The starting design is a nanobody modelled against a DUF985 domain-containing protein from Collimonas. It sits with its CDR3 loop stretched along the target and its framework pressed in alongside. Every structure and binding effect here is computed, not measured.

Target sequence: MIFYLLPAEAISSWHSLKDTREVFKQISGASLFIPKIDASGHWRSEEEASYENDVVIEKNKAAGFGDWFGAYPNGEYGLVTCECRGPFEFAKFKIATPENLSDFHRQNPERQHMIDKLAPKSS

Starting nanobody: QVQLQESGGGLVQAGGSLRLSCAASGSTSGINFMGWYRQAPGKEREQVAGIDRRDKTDYADSVKGRFTISRDNDTVYLQMNSLKPEDTAVYYCAAIVFGRYFPGLFTFYWGQGTQVTVSS

Predicted complex (target, then binder):
Amino acid sequence: MIFYLLPAEAISSWHSLKDTREVFKQISGASLFIPKIDASGHWRSEEEASYENDVVIEKNKAAGFGDWFGAYPNGEYGLVTCECRGPFEFAKFKIATPENLSDFHRQNPERQHMIDKLAPKSS
Amino acid sequence: QVQLQESGGGLVQAGGSLRLSCAASGSTSGINFMGWYRQAPGKEREQVAGIDRRDKTDYADSVKGRFTISRDNDTVYLQMNSLKPEDTAVYYCAAIVFGRYFPGLFTFYWGQGTQVTVSS
Repeated sequence: MIFYLLPAEAISSWHSLKDTREVFKQISGASLFIPKIDASGHWRSEEEASYENDVVIEKNKAAGFGDWFGAYPNGEYGLVTCECRGPFEFAKFKIATPENLSDFHRQNPERQHMIDKLAPKSS
Repeated sequence: QVQLQESGGGLVQAGGSLRLSCAASGSTSGINFMGWYRQAPGKEREQVAGIDRRDKTDYADSVKGRFTISRDNDTVYLQMNSLKPEDTAVYYCAAIVFGRYFPGLFTFYWGQGTQVTVSS
């Protein structure tokens, strides 16, 4: 019995990207949910990365930052990949701040638990 | 989990220098990136400098040539030289940790921040 596969440790925190690409792919076990909040802070949708459907988040060179998104598994066990175009580049990612999270909460009162679930951790 | 502790902020005159430190503790073996962000009153938090596990660094254009990020094990430093009043902000340490059982997932951590004030 494995108790170390807790949902809170199996997430990607809210972030946005530009001039790059993330591909979420289910390899085995649980699929992956990718919720999205638009650039204005309003809930957009939730996609699912499954064996038959990769989820691609991509912004080209000319566009600014896109939707806010995160990820969490549909279940307690699984293996997923998150592939990025090229090496990690500091300037291509925007990590949600407490101010961003406050705005998300204000605009999406019915989504409080999901917003909190994917919040970056604070010390 | 990971805890981030910033230190080294303070008041300094324009042209002066400060060195910020961010010590990571806890389950730090999964940290793949650490960096510094800053937030001035009424502005969005902005990227300042970052360093990855291979010691590759990156800097915002506004600080290139004046700020240097470095790492010693699980502590990162930001050496800030030739400080200007526009560098006044709360500086936050950030870390990106790969998920243990879902290694394609990334958890982000913010520190509590340290105030840097540059007087003219």

Numbering runs sequentially along each chain, without an antibody scheme. The binder's Phe106 and Phe108 make backbone hydrogen bonds around the target's Ser13, while binder Phe33, Gln47 and Asp58 gather around the target's Phe90. Mutations are always in the binder, and each trial is compared with the working design, the best so far.

## Trial 1: position 106

Q: Would p.Phe106Tyr make a stronger or weaker candidate?

A: Stronger, by prediction, and it becomes the working design. This CDR3 ring trades the target's Cys82 for Glu22, keeping backbone bonds to Ser12 and Ser13 but losing the one to Ile11. The added hydroxyl may suit that more polar neighbour.

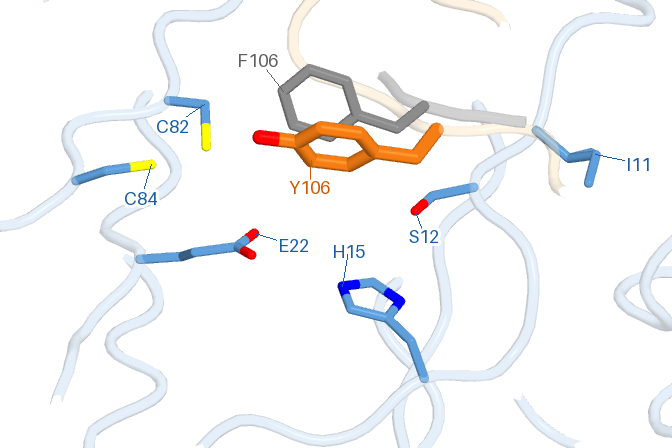
p.Phe106Tyr near target Ser12, Glu22 and Cys82, with the old side chain gray, the new orange and the target blue. Each close-up shows one of several predicted models, with close polar atoms joined by dashes; a bond that most other predictions lack is treated as absent in the text.

## Trial 2: positions 108 and 109

Q: With p.Phe108Trp and p.Tyr109Phe, would binding suffer?

A: Yes, predicted binding suffers badly. In CDR3, Trp108 reaches the target's Trp14 but loses a backbone bond to Ser13, while Phe109 still touches target Lys121. The larger ring may fit poorly, though neither mutation is tested alone.

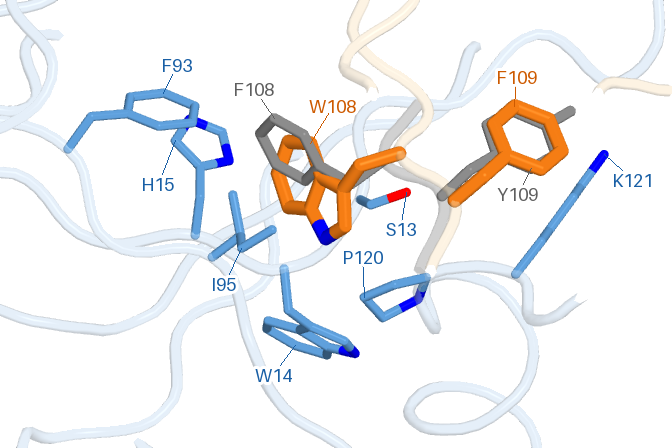
p.Phe108Trp and p.Tyr109Phe with target Ser13, Trp14 and Lys121.

## Trial 3: position 50

Q: Any binding benefit from p.Gly50Ile?

A: None; it is a large predicted liability. This CDR2 glycine only grazes the target's Phe90. Isoleucine rests against that ring, but binder Tyr37 and Asp58 lose touch with it, suggesting that the new side chain crowds them out.

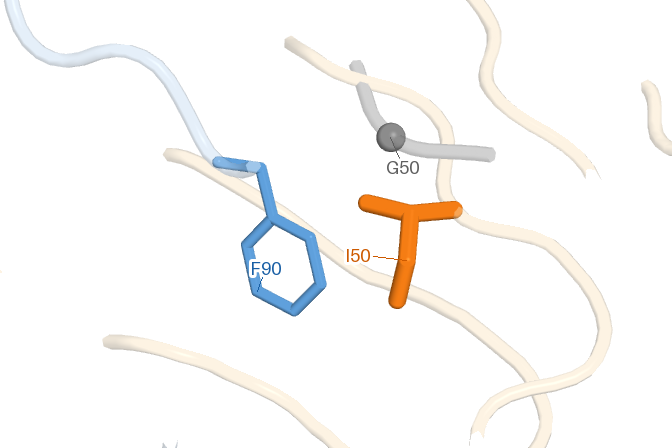
p.Gly50Ile beside target Phe90.

## Trial 4: positions 104 and 106

Q: Does the variant with p.Gly104Glu and p.Tyr106Glu bind more tightly than the working design?

A: No, modelled binding is weaker. Gly104 brushed the target's Cys82, whereas Glu104 finds no lasting partner. Glu106 hydrogen-bonds to target Ser12 but leaves Glu22, whose like charge may repel it.

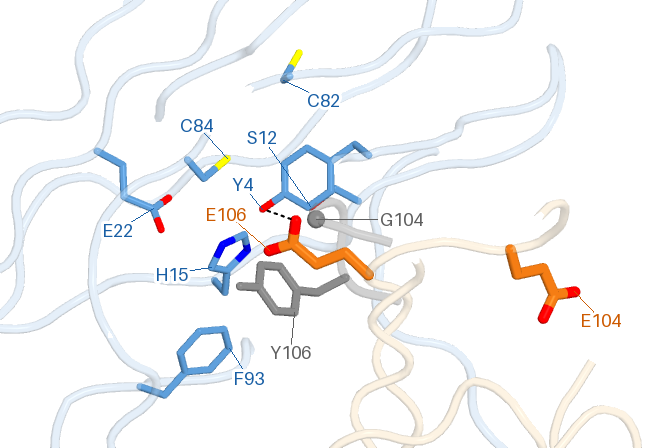
p.Gly104Glu and p.Tyr106Glu near target Ser12, Glu22 and Cys82.

## Trial 5: positions 58, 99 and 102

Q: Would you expect p.Asp58Phe, p.Gly99Asp and p.Phe102Gly to loosen the hold?

A: No, the predicted hold tightens, and all three join the working design. In CDR2, Phe58 offers the target's Phe90 a nonpolar partner and also reaches Ala91. In CDR3, previously idle position 99 now touches target Tyr4. Gly102 gives up target Leu6 and Gly78 through Val80 for a backbone bond to Tyr4, perhaps helped by glycine's flexibility. The credit cannot be divided.

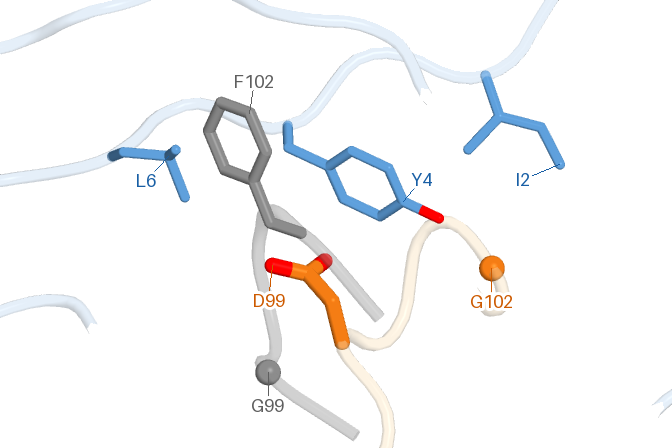
p.Phe102Gly and p.Gly99Asp near target Ile2, Tyr4 and Leu6, with the old binder overlaid on the new pose.

## Trial 6: positions 103 and 108

Q: Would p.Pro103Phe with p.Phe108Gln make a stronger or weaker candidate?

A: Much weaker, the prediction suggests, and the pose is too uncertain to read new contacts. Pro103 met the target's Tyr4 and Cys84, and Phe108 lay against its His15, Phe93, Ile95 and Pro120. Losing either proline's rigidity or that nonpolar ring could be costly.

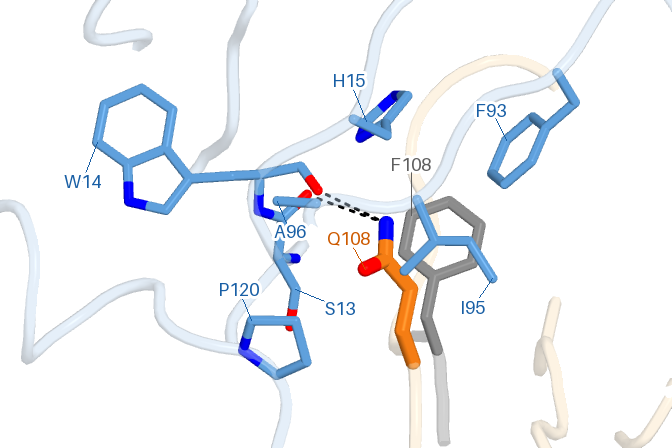
p.Phe108Gln with target His15, Ile95 and Pro120.

## Trial 7: positions 102, 103 and 106

Q: With p.Gly102Tyr, p.Pro103Ile and p.Tyr106Phe, would binding suffer?

A: Yes, severely in the model. Tyr102 reaches the target's Pro73, Gly78 and Val80, and Ile103 bonds to its Cys82 backbone, but both abandon Tyr4. Phe106 loses target His15, Phe88 and Phe93, which Tyr106 touches in the working design. The loop seems to settle in a less favorable place.

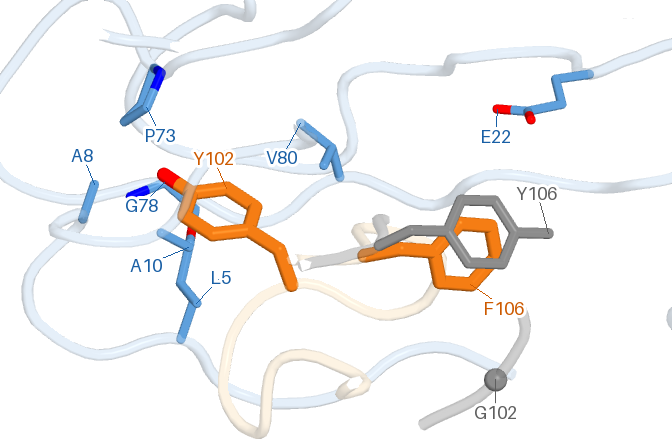
p.Gly102Tyr and p.Tyr106Phe with target Glu22, Pro73, Gly78 and Val80.

## Trial 8: positions 58, 102 and 106

Q: Any binding benefit from p.Phe58His, p.Gly102Phe and p.Tyr106Phe?

A: None; together they are a major predicted liability. His58 keeps the target's Phe90 but drops Ala91, and Phe106 drops target Phe88. Phe102 exchanges the backbone bond to target Tyr4 for contact with Leu6 and Pro7, possibly a poor trade.

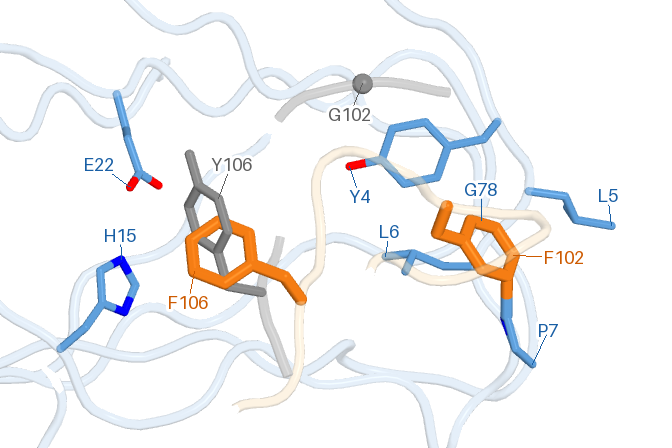
p.Gly102Phe and p.Tyr106Phe near target Tyr4, Leu6, Pro7 and His15.

## Trial 9: positions 102, 103 and 109

Q: Does the variant with p.Gly102Arg, p.Pro103Ala and p.Tyr109Leu bind more tightly?

A: No, computed binding is far weaker. Arg102 only skims the target's Leu5 and Leu6, and Ala103 merely touches its Tyr4, so neither keeps a backbone bond there. Leu109 adds target Ser122 to Lys121, apparently too little to compensate.

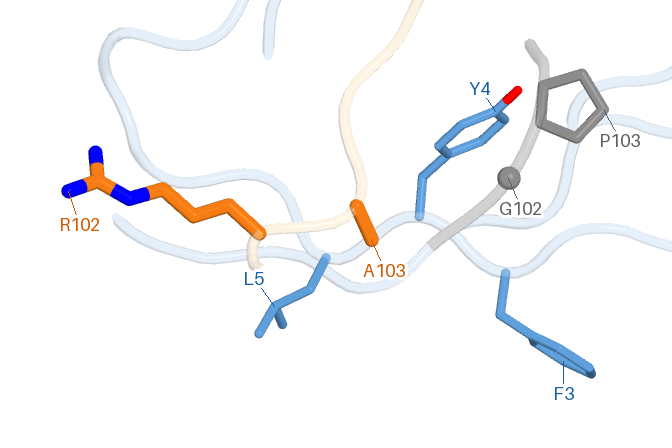
p.Gly102Arg and p.Pro103Ala near target Phe3, Tyr4 and Leu5, with the old binder superimposed on the new pose.

## Trial 10: position 107

Q: Would you expect p.Thr107Asp to loosen the hold?

A: Yes, the predicted hold loosens. Threonine simply rests against the target's Lys121, while aspartate adds a salt bridge to it and a hydrogen bond to target Ser13. These contacts do not explain the loss, though stripping water from a charged group can cost more than pairing it repays.

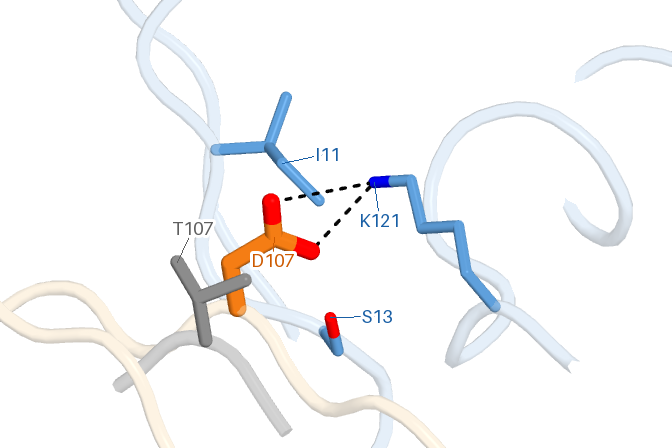
p.Thr107Asp with target Ile11, Ser13 and Lys121.

## Trial 11: positions 101 and 108

Q: Would p.Tyr101His with p.Phe108Tyr make a stronger or weaker candidate?

A: Stronger, by prediction, and both enter the working design. His101 keeps the contact with the target's Ile2. Tyr108 stays against target Ile95 and Pro120, and hydrogen-bonds to the backbone of Trp14 and Ala96, in place of bonds to Ser13 and Lys121. Its hydroxyl plausibly helps, although His101 may contribute too.

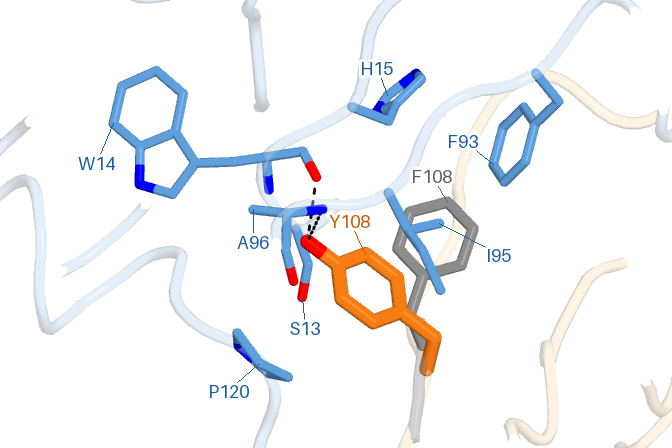
p.Phe108Tyr among target Trp14, Ile95, Ala96 and Pro120.

## Trial 12: position 106

Q: With p.Tyr106Arg, would binding suffer?

A: Yes, predicted binding suffers. Arginine leaves the target's His15, Phe88 and Phe93 for its Tyr4, Leu5 and Leu6, and binder Gly102 loses its bond to Tyr4. A flexible, charged chain seems a poor substitute among those rings.

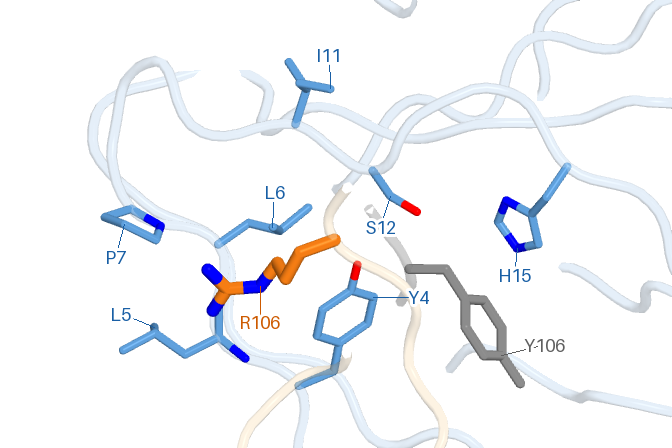
p.Tyr106Arg near target Tyr4, Leu5, Leu6 and His15.

## Trial 13: positions 58, 96 and 108

Q: Any binding benefit from p.Phe58Trp, p.Ile96Leu and p.Tyr108Trp?

A: None; the model shows a heavy loss. Trp58 touches the target's Ala91 as well as Phe90, and CDR3's Leu96 switches from target Phe93 to Phe88. Trp108 forfeits the bonds to target Trp14 and Ala96, a plausible culprit given that it also appears in trial 2.

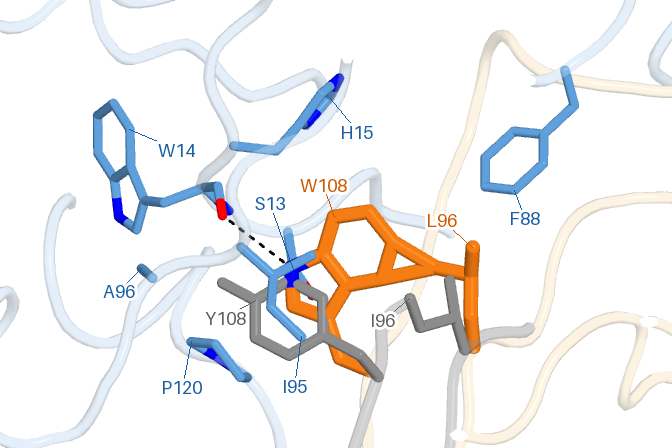
p.Tyr108Trp and p.Ile96Leu with target Trp14, Phe88, Ile95 and Ala96.

## Trial 14: positions 33, 94 and 106

Q: Does the variant with p.Phe33Tyr, p.Ala94Leu and p.Tyr106Thr bind more tightly?

A: No, modelled binding is much weaker. Leu94, at the base of CDR3, firms up a faint contact with the target's Ile95. However, CDR1's Tyr33 loses target Phe88, and Thr106 loses both Phe88 and His15. Threonine is probably too short to span tyrosine's site.

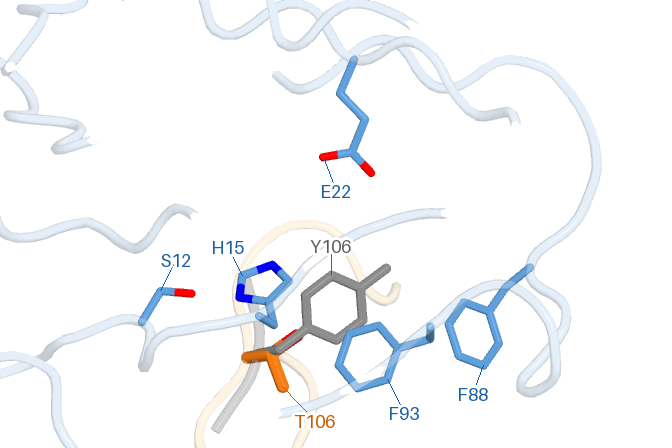
p.Tyr106Thr with target His15, Phe88 and Phe93.

## Trial 15: positions 33, 105 and 106

Q: Would you expect p.Phe33Tyr, p.Leu105Val and p.Tyr106Val to loosen the hold?

A: Yes, the predicted hold loosens sharply. Val105 keeps leucine's target partners, Tyr4, Leu6 and Ser12. Tyr33 and Val106 both let go of the target's Phe88, echoing trial 14 and hinting that covering this ring matters.

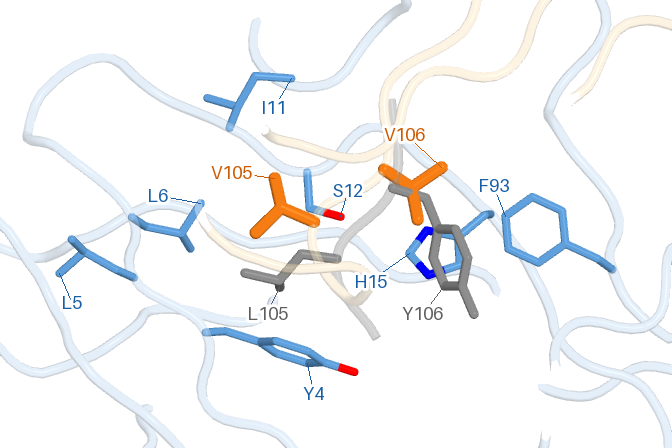
p.Leu105Val and p.Tyr106Val near target Tyr4, Leu6, His15 and Phe93.

## Trial 16: positions 50 and 102

Q: Would p.Gly50Ser with p.Gly102Lys make a stronger or weaker candidate?

A: Far weaker, by prediction. Ser50 moves up against the target's Phe90, where isoleucine also fared poorly. Lys102 loses the backbone bond to target Tyr4 and gains no stable contact. Either glycine may be needed for its small size.

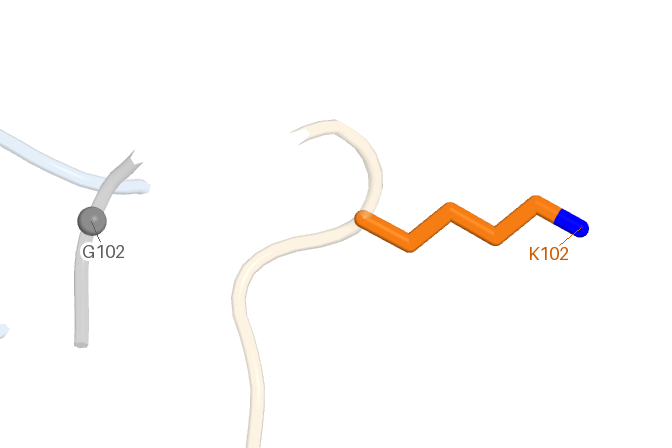
p.Gly102Lys, with the old binder overlaid on the new pose and no target residue near enough to draw.

## Trial 17: positions 58, 98 and 105

Q: With p.Phe58Tyr, p.Phe98Tyr and p.Leu105His, would binding suffer?

A: Yes, greatly in the model. Tyr58 adds the target's Ala91 to Phe90, but CDR3's Tyr98 comes away from target Phe88. His105 keeps target Leu6 while losing Tyr4 and Ser12. The added polarity may sit badly against these largely nonpolar surfaces.

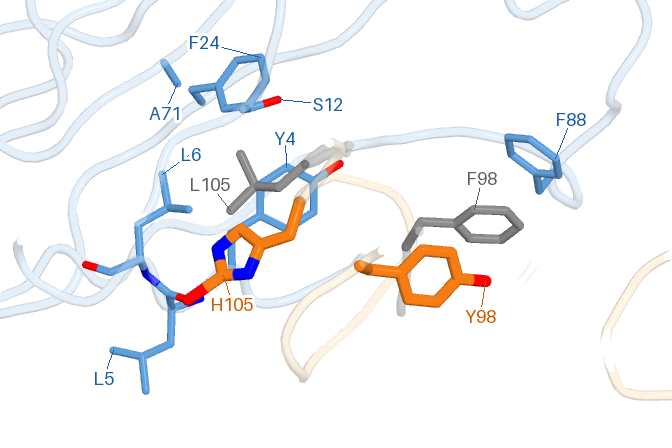
p.Leu105His and p.Phe98Tyr with target Tyr4, Leu6, Ser12 and Phe88.

## Trial 18: positions 96 and 101

Q: Any binding benefit from p.Ile96Leu and p.His101Met?

A: None; the pair is a serious predicted liability. Leu96 still touches the target's Phe93, but Met101 slips off its Ile2, and binder Gly102 loses the bond to target Tyr4. A ring at 101 may help steady this turn.

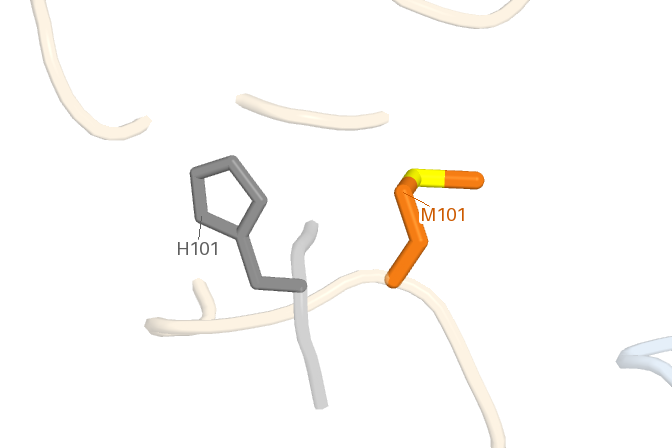
p.His101Met, with the old binder superimposed on the new pose and no target residue within drawing range.

## The final design

The best design is the one from trial 11, carrying p.Asp58Phe, p.Gly99Asp, p.Tyr101His, p.Phe102Gly, p.Phe106Tyr and p.Phe108Tyr. It is predicted to bind far better than the start, with a confidently modelled interface.

Final nanobody: QVQLQESGGGLVQAGGSLRLSCAASGSTSGINFMGWYRQAPGKEREQVAGIDRRDKTFYADSVKGRFTISRDNDTVYLQMNSLKPEDTAVYYCAAIVFDRHGPGLYTYYWGQGTQVTVSS

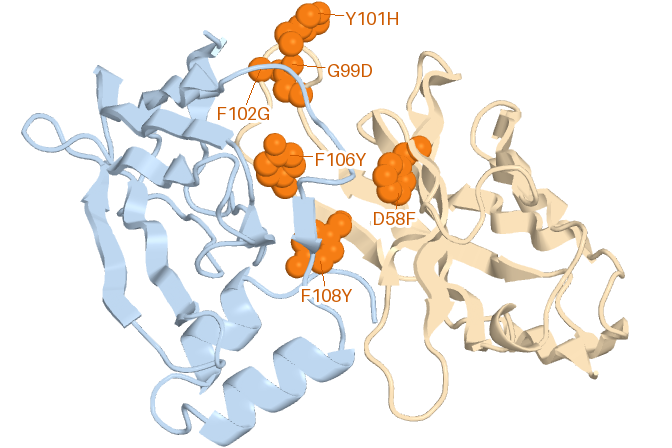
The whole final complex, with the target pale blue, the binder pale orange and the changed side chains as orange spheres.

## What this target wants

The predictions favor tyrosine at binder positions 106 and 108. Tyr106 lies against the target's His15, Phe88 and Phe93 while its backbone bonds to Ser12 and Ser13. Tyr108 combines nonpolar contact at target Ile95 and Pro120 with hydrogen bonds to the target backbone.

They also favor phenylalanines at binder positions 33, 58 and 98 to cover the target's Phe88 and Phe90, supported by framework Tyr37 and Gln47, with binder Trp110 over target Ile95 through Thr97. Near the target's Ile2, Tyr4 and Leu6, the preferred binder residues are His101, Gly102, Pro103 and Leu105, though that evidence comes from combined mutations.

In the binder, the predictions argue against side chains at 50 or 102, tryptophan at 108, short or charged residues at 106, and aspartate at 107. Here, an extra contact or salt bridge is no guarantee of better predicted binding.